The target is a phage regulatory protein of the Rha family from an unclassified Sphingobium, and the sequence used may be just one of its domains.

Target sequence: MPDTATLPTIWLDSRELAQRFGRRHHNLLKSIDQLLAQCPAAADHVKYSTYPAIAGLGGTRHVRHALVDRIGFTLLAITLGTTQRDIVFDLLMAFEATANPN

The binder is a nanobody of 120 residues, numbered sequentially along the chain rather than by an antibody scheme.

Starting nanobody: EVQLVESGGGLVQAGGSLRLSCAASGFDISPEDATWYRQAPGKEREWVAAIYSGGSTDYADSVKGRFTISRDNSKNTVYLQMNSLKPEDTAVYYCNVERYLPFGIIAEYWGQGTQVTVSS

Backbone model:
């Protein structure tokens, strides 16, 4: 195998997850918080950050979001208890296609 | 295939200069955000500088005025010009690129690192 290829870490944004699962973003973030409280070892699979968002008066404030890798996403799907298997399948396949872009 | 390769490190005396390069292949770096990090032995990896797709830049306070990040799209390469180097700048420097893909997927790439050693 060539050693010259740079392999990425693949992340999925909590904002996209919220949209896909039809959940409010802050509620999805609470589910991620719950996952980490119940399974602290999952912390390596979640990154928190912030993004600028327009406040209701036109100003800017920083709002948190999260990135999850494949393991984090899988654990989150379990935590959500979702029956939306098509969405879960599509996102897992997106992780696979990105990781192995053959 | 994707490659992200740093170069330009070396040994330099305090007050000297080095230019680091982060050459990308397998994708176009110009629409992506690129970041330099550094890690000294026994310390956590530290954010140093970023260049965003629109061309704006940002720097850690410890390097402002001494380091300049830039991009040459014709060479698909990001640079870090390091001037007025200090011994505390000694570290392995890593290039980081985050590619935004469909479905909210972010592919994060790290280079192998290039050693910068600043002697007093």
């Amino acid at each position: 195998m060539p050693d010259t290829a740079t392999l990425p870490t693949i992340w999925l944004d909590s904002r996209e997850l919220a949209q896909r699962f039809g959940r409010r973003h802050h509620n999805l973030l609470k589910s991620i918080d719950q996952l980490l409280a119940q399974c602290p070892a999952a912390a390596d699979h979640v990154k928190y950050s912030t993004y600028p968002a327009i406040a209701g008066l036109g100003g800017t404030r920083h709002v948190r979001h999260a990135l999850v890798d494949r393991i984090g996403f899988t654990l989150l799907a379990i935590t959500l208890g979702t029956t939306q298997r098509d969405i879960v399948f599509d996102l897992l396949m997106a992780f696979e296609a990105t990781a192995n872009p053959n | 295939e994707v490659q992200l390769v740093e170069s330009g490190g070396g040994l330099v005396q305090a007050g000297g200069s080095l230019r680091l390069s982060c050459a990308a292949s397998g994708f176009d770096i110009s629409p992506e955000d690129a970041t330099w990090y550094r890690q000294a032995p026994g310390k956590e990896r530290e954010w140093v500088a970023a260049i965003y797709s629109g061309g704006s830049t940002d720097y850690a306070d410890s390097v402002k005025g001494r380091f300049t990040i830039s991009r040459d799209n014709s060479k698909n390469t990001v640079y870090l010009q390091m001037n007025s180097l200090k011994p505390e700048d000694t570290a392995v420097y890593y290039c980081n690129v985050e590619r935004y893909l469909p479905f909210g997927i972010i592919a994060e790439y790290w280079g192998q690192g290039t050693q910068v050693t600043v002697s007093s």

The site centres on a target strand running from Thr9 to Asp13. The binder's CDR3 lies along it, making backbone hydrogen bonds through Gly104, Ile106 and Glu108. Binder Ile105 reaches a neighbouring target helix at Ala94 and Thr98, Glu108 forms a salt bridge with target Lys47, and the binder's N-terminus rests against the target loop at Thr4 to Thr6.

All structures and effects on binding described here are computed, and none comes from an experiment. Each mutant is compared with the parent sequence, meaning the best design up to that point.

## Mutant 1: positions 52 and 54

According to the prediction, phenylalanine in place of Tyr52 and aspartate in place of Gly54 make the binder better at holding the target. Neither original CDR2 residue has a steady contact. Phe52 now packs against target Thr50, Pro52 and His62, and Asp54 against Pro52, while binder Ser56 and Asp58 also engage His62. A ring without a hydroxyl may sit more easily on this patch, although the two swaps cannot be separated. Both enter the parent sequence.

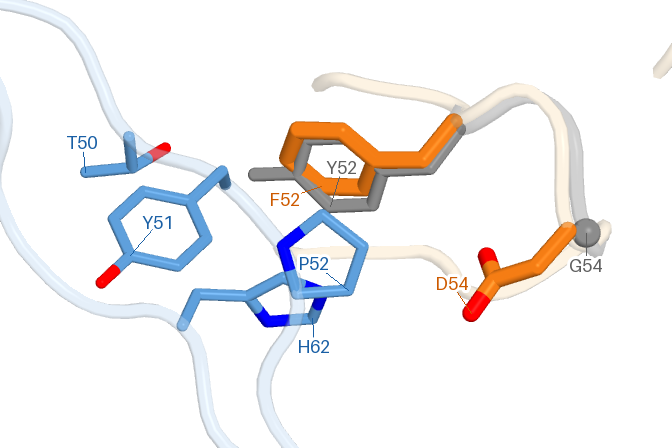
Phe52 and Asp54 near target Thr50, Pro52 and His62, with the old binder overlaid on the new pose (old side chains gray, new ones orange, target residues blue). Each close-up shows one of several predicted models, with close polar atoms joined by dashes; the text counts only contacts that most of the models share.

## Mutant 2: positions 57 and 100

The likely effect of isoleucine in place of Thr57 and phenylalanine in place of Tyr100 is that binding gets much weaker. Thr57 in CDR2 grazes target His62, and Tyr100 in CDR3 grazes target Asp13, Arg15 and His65. Both replacements lack a hydroxyl and lose these contacts, and CDR2 stops packing on target Pro52. The swaps are discarded.

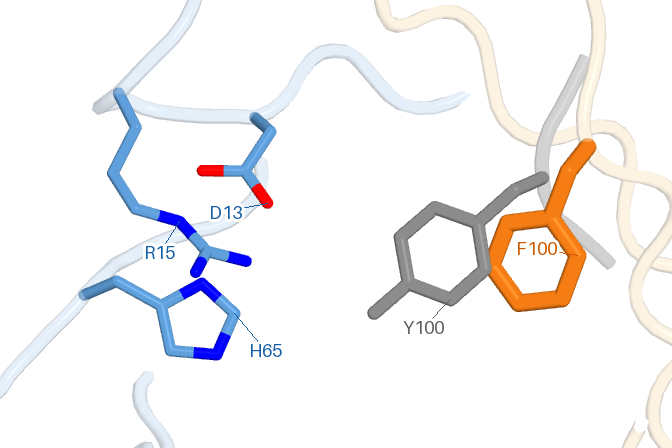
Phenylalanine in place of Tyr100, with target Asp13, Arg15 and His65.

## Mutant 3: positions 104 and 108

Valine in place of Gly104, with tyrosine in place of Glu108, seems to diminish predicted affinity sharply. Both original residues pair with the target strand, and the mutant cannot be placed on the target with confidence. Valine may restrict the CDR3 backbone, and tyrosine cannot form the salt bridge to target Lys47. Neither is kept.

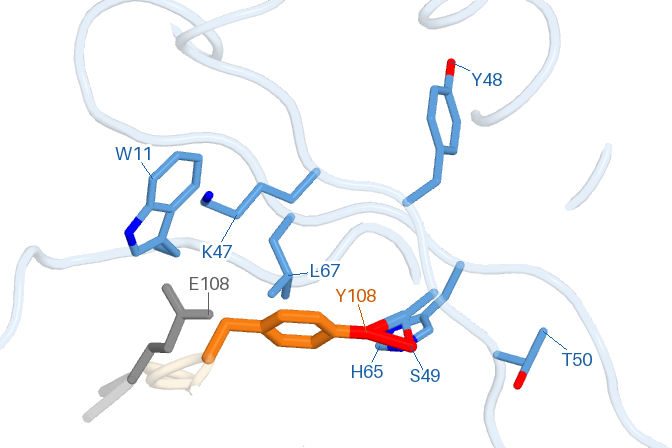
Tyrosine in place of Glu108, with target Trp11, Lys47 and Leu67.

## Mutant 4: positions 98 and 108

Binding-wise, the variant with arginine in place of Glu98 and isoleucine in place of Glu108 is predicted to be impaired. Both CDR3 glutamates form salt bridges with target Lys47. Arg98 instead hydrogen-bonds to target Ser49 and packs on Tyr51, while Ile108 keeps the backbone bond to Thr9 and leans on Trp11. Trading both acids for a net positive charge near the lysine plausibly outweighs the new contacts. The parent sequence stands.

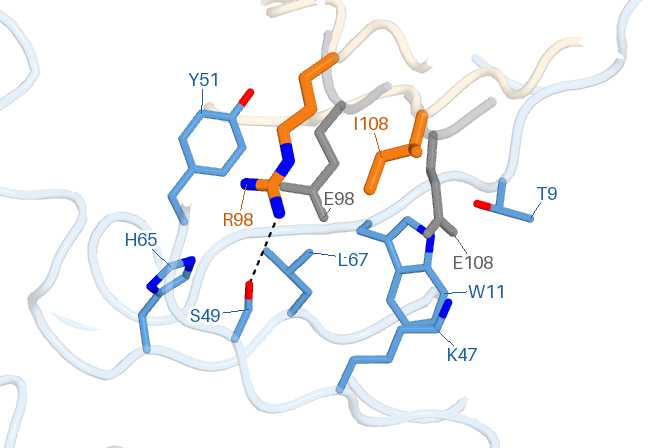
Arg98 and Ile108 among target Trp11, Lys47, Ser49 and Tyr51.

## Mutant 5: positions 96 and 109

With arginine in place of Asn96 and phenylalanine in place of Tyr109, the binder is expected to bind far less tightly. In the parent sequence, Asn96 lies at the edge of target Lys47 and Tyr109 packs on target Thr6 and Pro8. No reliable complex emerges for the mutant. A long side chain may crowd the lysine, but either swap could be responsible, and both are dropped.

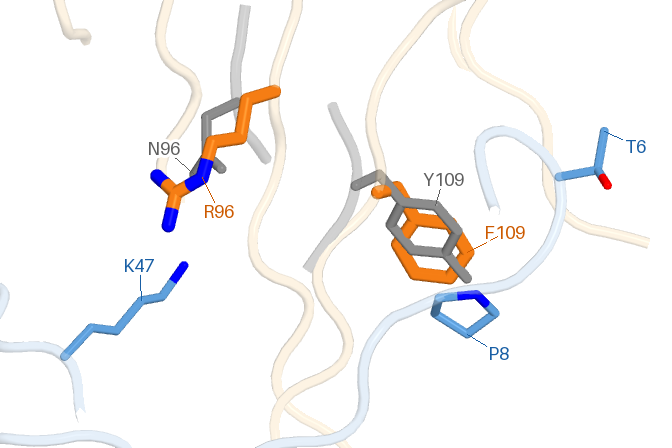
Arg96 and Phe109, with target Thr6, Pro8 and Lys47.

## Mutant 6: positions 98 and 103

Leucine in place of Glu98, together with alanine in place of Phe103, is expected to raise affinity for the target. Position 98 exchanges its salt bridge to target Lys47 for hydrophobic packing on target Leu67, and binder Glu108 remains to pair with the lysine. Phe103 only brushes target Leu12, Glu16 and Arg20, and alanine still brushes Leu12 and Glu16, so the ring appears dispensable. The gain belongs to the pair, and both are carried forward.

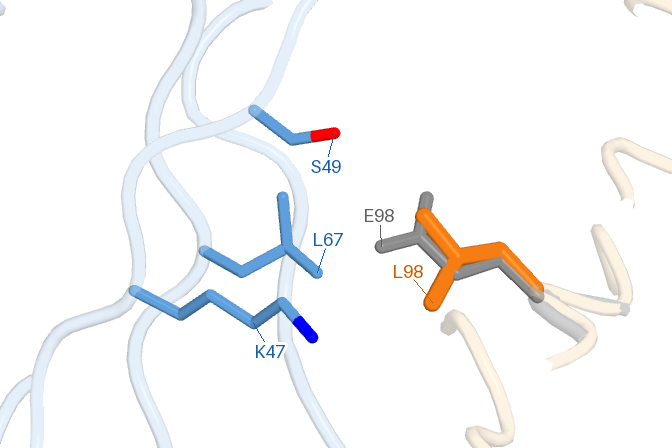
Leucine in place of Glu98, with target Lys47, Ser49 and Leu67.

## Mutant 7: positions 33 and 98

According to the prediction, glycine in place of Asp33 and isoleucine in place of Leu98 make the binder much worse at holding the target. CDR1 loses its light touch on target Thr50, and Ile98 misses target Leu67. Isoleucine branches nearer the backbone than leucine, which may spoil the fit, and glycine may loosen CDR1. Neither is retained.

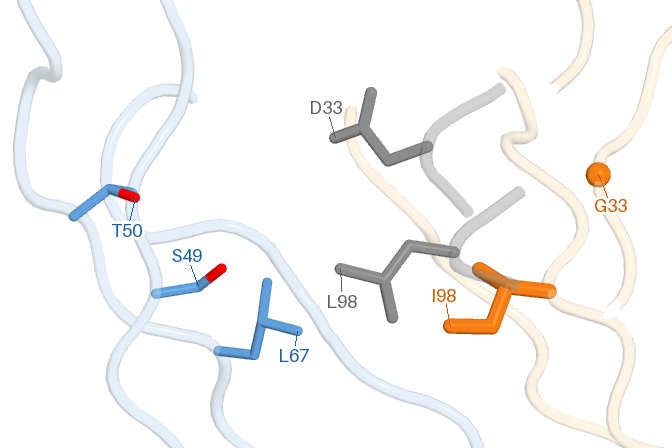
Gly33 and Ile98, with target Ser49, Thr50 and Leu67.

## Mutant 8: position 105

The likely effect of leucine in place of Ile105 is that binding gets neither stronger nor weaker. This CDR3 side chain keeps target Leu12 and Ala94 and gains Phe95, but gives up Ile10 and Thr98. It looks like an even trade between hydrophobic residues of equal size, and Ile105 stays.

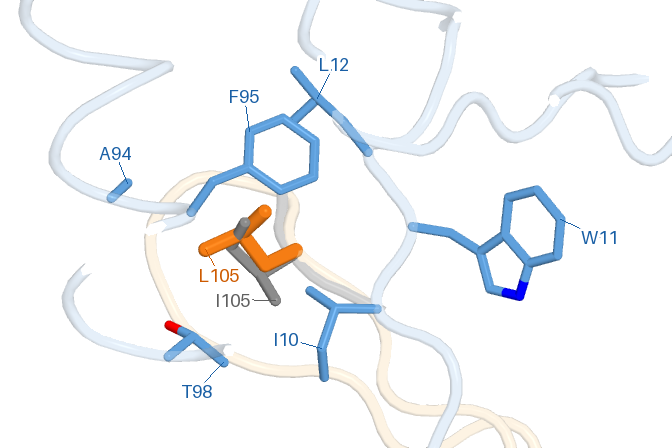
Leucine in place of Ile105, with target Ile10, Leu12, Ala94, Phe95 and Thr98.

## Mutant 9: positions 52 and 109

Aspartate in place of Phe52, with phenylalanine in place of Tyr109, seems to diminish modelled affinity greatly. Phe109 still packs on target Pro8 and adds Thr6. Asp52, however, leaves target Pro52 and His62, and binder Asp54 and Ser56 lose their contacts too. A short, charged side chain is probably a poor substitute for the ring, though a cost at 109 is not excluded. The swaps are set aside.

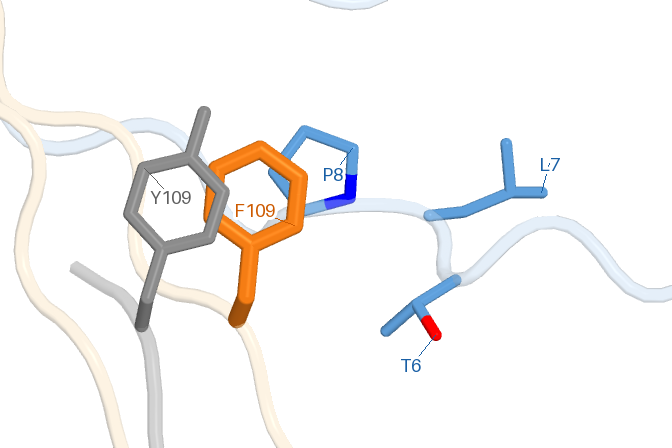
Phenylalanine in place of Tyr109, with target Thr6, Leu7 and Pro8.

## Mutant 10: positions 96 and 109

Binding-wise, the variant with tyrosine in place of Asn96 and arginine in place of Tyr109 is predicted to be severely impaired. It adds bulk near target Lys47 and removes the ring that lies on target Pro8. Its placement is too uncertain for new contacts to be read, and the parent sequence is unchanged.

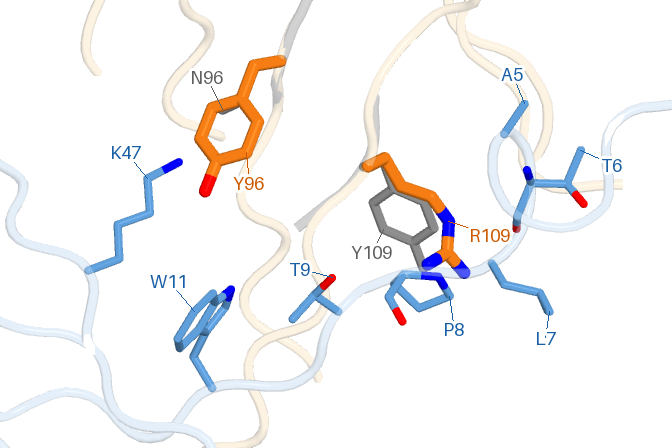
Tyr96 and Arg109 overlaid on the parent pose, with target Thr6, Pro8 and Lys47.

## Mutant 11: positions 98 and 100

With phenylalanine in place of both Leu98 and Tyr100, the binder is expected to bind much less tightly. Phe98 only skims target Lys47 and Leu67, so the larger ring does not reproduce leucine's packing. Phe100 again has no steady partner, and several CDR2 contacts disappear. Both swaps are abandoned.

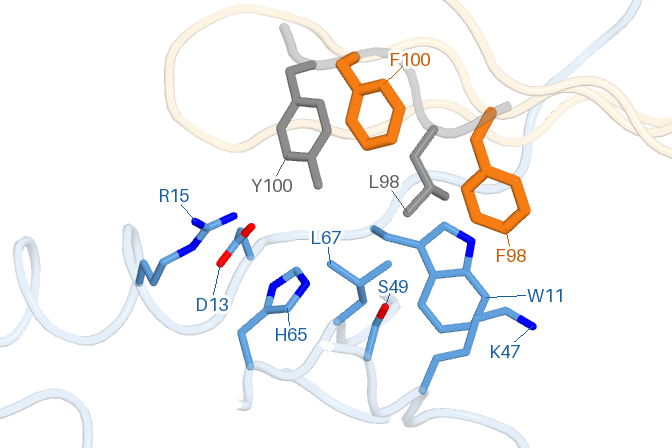
Phe98 and Phe100, with target Asp13, Arg15, Lys47, His65 and Leu67.

## Mutant 12: positions 100 and 107

Arginine in place of Tyr100, combined with aspartate in place of Ala107, is expected to lower affinity substantially. Arg100 loses the tyrosine's light contacts, while Asp107 packs on target Pro8 as alanine does. A charge against proline may be unfavourable, but the modest contact changes do not explain so large a drop. Neither swap is kept.

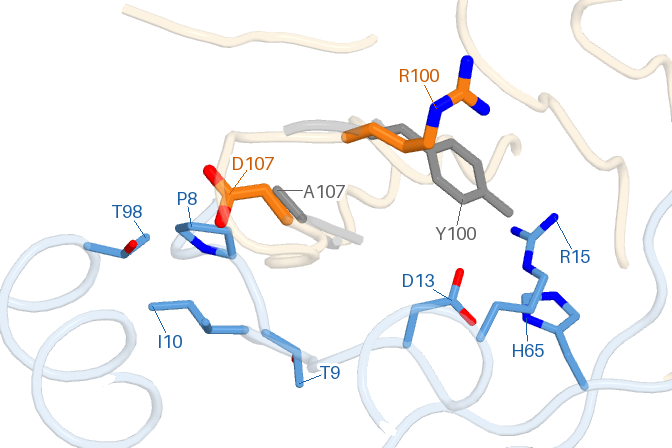
Arg100 and Asp107, with target Pro8, Asp13, Arg15 and His65.

## Mutant 13: position 105

According to the prediction, phenylalanine in place of Ile105 makes the binder better at holding the target. The ring gives up target Ile10, keeps Leu12, Ala94 and Thr98, and adds Phe95. Unlike leucine, it reaches Phe95 without releasing Thr98, which suggests that it better fills the hydrophobic space between strand and helix. This swap is made alone, so it earns the credit, and it joins the parent sequence.

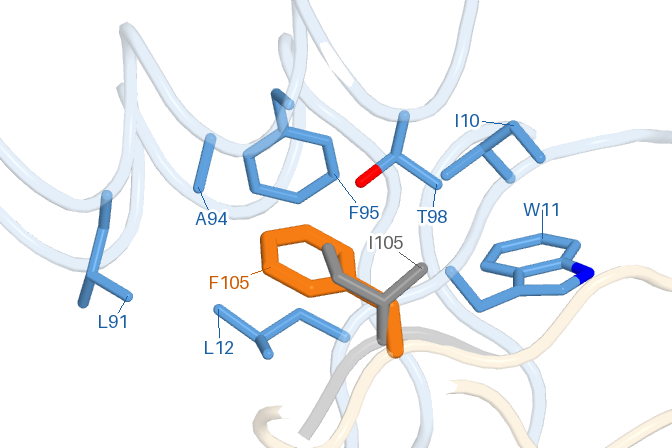
Phenylalanine in place of Ile105, with target Leu12, Ala94, Phe95 and Thr98.

## Mutant 14: positions 52 and 105

The likely effect of aspartate in place of Phe52 and tryptophan in place of Phe105 is that binding gets weaker. Asp52 again leaves target Pro52 and His62. Trp105 stays in the hydrophobic patch, exchanging target Thr98 for Ile10. The CDR2 loss could account for the result, so tryptophan's own effect is unresolved. Both are discarded.

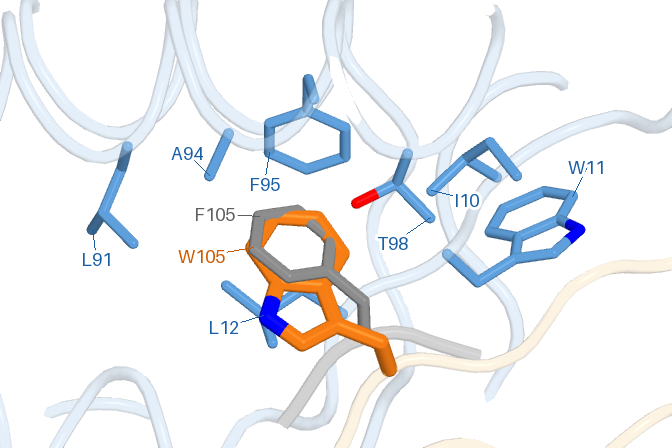
Tryptophan in place of Phe105, with target Ile10, Leu12, Ala94 and Phe95.

## Mutant 15: position 108

Tyrosine in place of Glu108 seems to diminish computed affinity sharply. The ring packs on target Trp11, Lys47 and Leu67, and the backbone bond to Thr9 survives, but the salt bridge to Lys47 and the hydrogen bond to Trp11 are gone. The binder shifts, losing CDR2 contacts and the hydrogen bond from its framework Tyr37 to the lysine. Extra packing apparently cannot replace the carboxylate, and Glu108 stays.

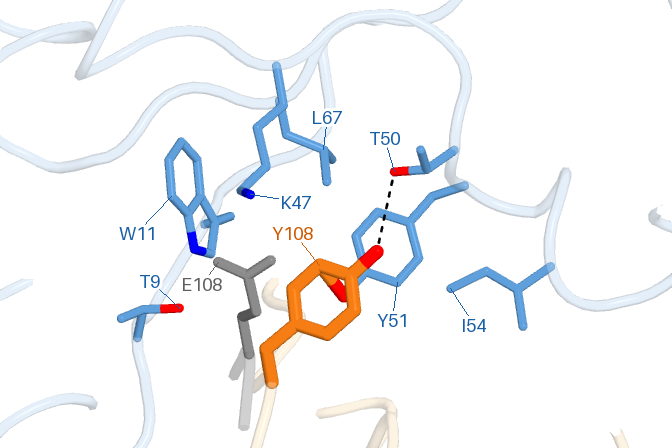
Tyrosine in place of Glu108, with target Thr9, Trp11, Lys47 and Leu67.

## Mutant 16: positions 52 and 100

Binding-wise, the variant with glycine in place of Phe52 and threonine in place of Tyr100 is predicted to be badly impaired. Neither small residue keeps a steady contact, and binder Asp54 and Ser56 let go of target Pro52 and His62. Removing both rings probably leaves the two loops poorly supported. The mutant is not pursued.

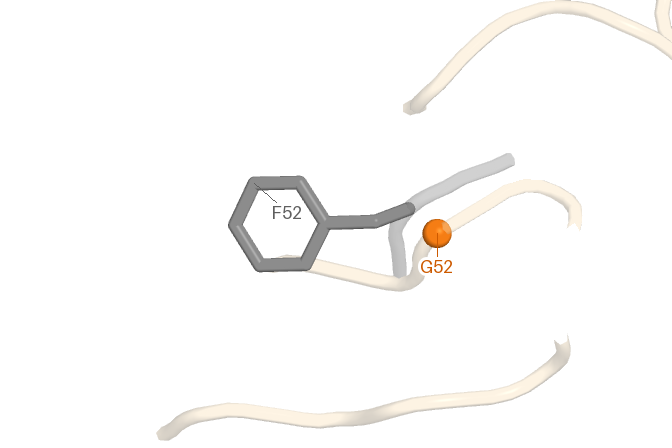
Glycine in place of Phe52, with the old binder overlaid on the new pose and no target residue near enough to draw.

## Mutant 17: positions 100 and 109

With arginine in place of Tyr100 and proline in place of Tyr109, the binder is expected to bind far less tightly. Arg100 again finds no lasting partner, and Pro109 merely grazes target Pro8. Proline may also distort the backbone beside binder Glu108. Both tyrosines are retained.

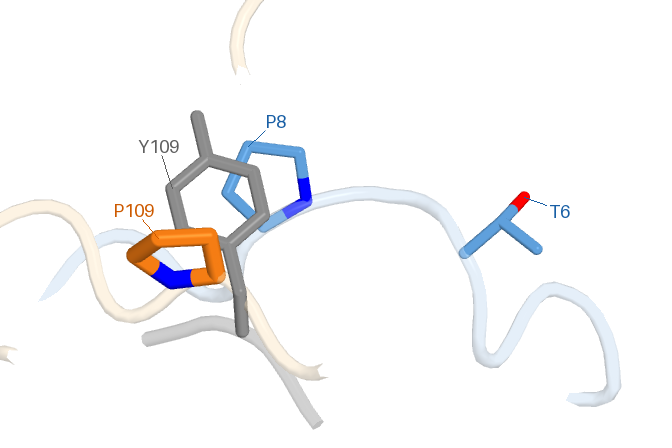
Proline in place of Tyr109, with target Thr6 and Pro8.

## Mutant 18: position 52

Serine in place of Phe52 is expected to lower affinity for the target. Packing on target Pro52 and His62 is lost, along with the contacts of binder Asp54 and Ser56. This lone swap supports the inference that the ring anchors its CDR2 neighbours, and Phe52 stays.

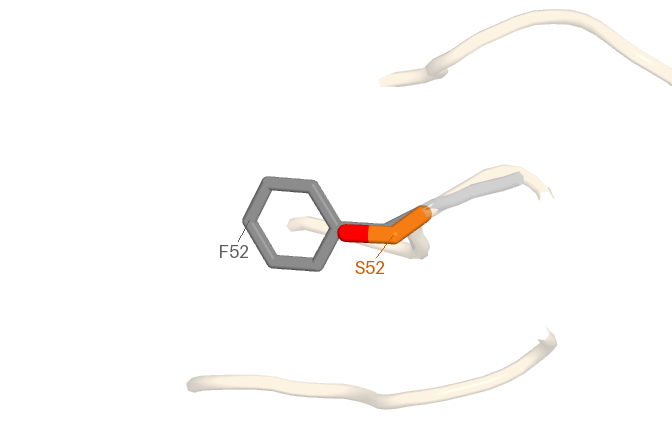
Serine in place of Phe52, with the old binder overlaid on the new pose and no target residue in range.

## Mutant 19: positions 57 and 101

According to the prediction, serine in place of Thr57 and threonine in place of Leu101 make the binder much worse at holding the target. Ser57 brushes target His62 as before, and position 101 in CDR3 loses only a faint contact with target Thr98. The contacts do not explain the size of the effect. Neither swap is adopted.

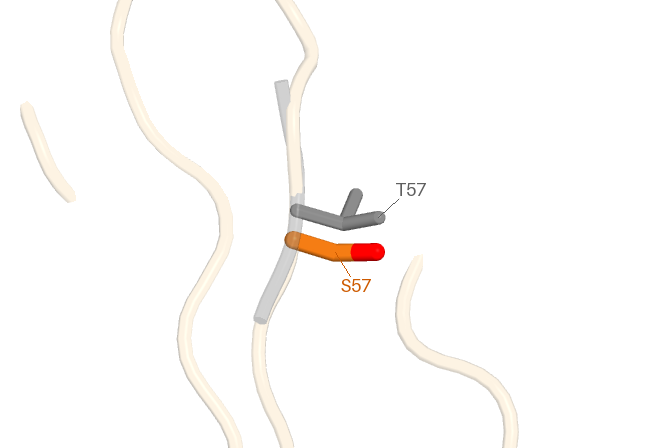
Serine in place of Thr57, with no target residue close enough to show.

## The resulting design

The best design overall is mutant 13, carrying Phe52, Asp54, Leu98, Ala103 and Phe105. It is predicted to bind far better than the starting nanobody, and its interface is modelled with confidence.

Final nanobody: EVQLVESGGGLVQAGGSLRLSCAASGFDISPEDATWYRQAPGKEREWVAAIFSDGSTDYADSVKGRFTISRDNSKNTVYLQMNSLKPEDTAVYYCNVLRYLPAGFIAEYWGQGTQVTVSS

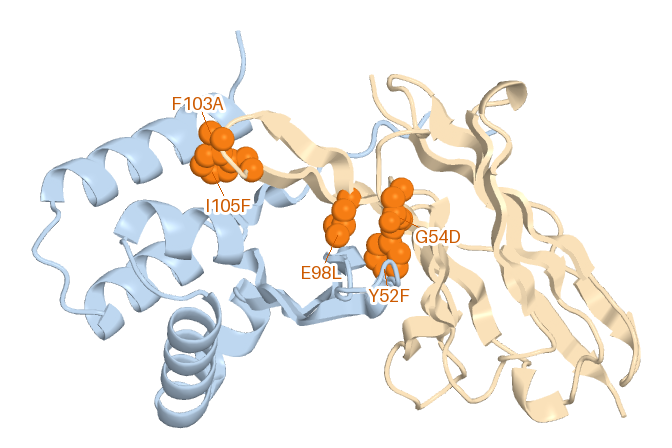
The whole final complex, with the target pale blue, the binder pale orange and the side chains that differ from the start as orange spheres.

The predictions favor a CDR3 that pairs with the target strand through binder positions 104, 106 and 108, with glutamate at 108 to meet target Lys47 and Trp11. They favor phenylalanine at 105 against target Leu12, Ala94, Phe95 and Thr98, and phenylalanine at 52 against target Pro52 and His62. Leucine at 98, packing on target Leu67, also appears suitable, although it is never tested alone.

They disfavor small or charged residues at binder position 52 and bulky, uncharged ones at 108. Every mutant that replaces Tyr100 or Tyr109, or enlarges Asn96, is predicted to bind much more weakly. Those swaps always come with a second change, so the evidence is less direct, but it favors leaving these binder residues in place.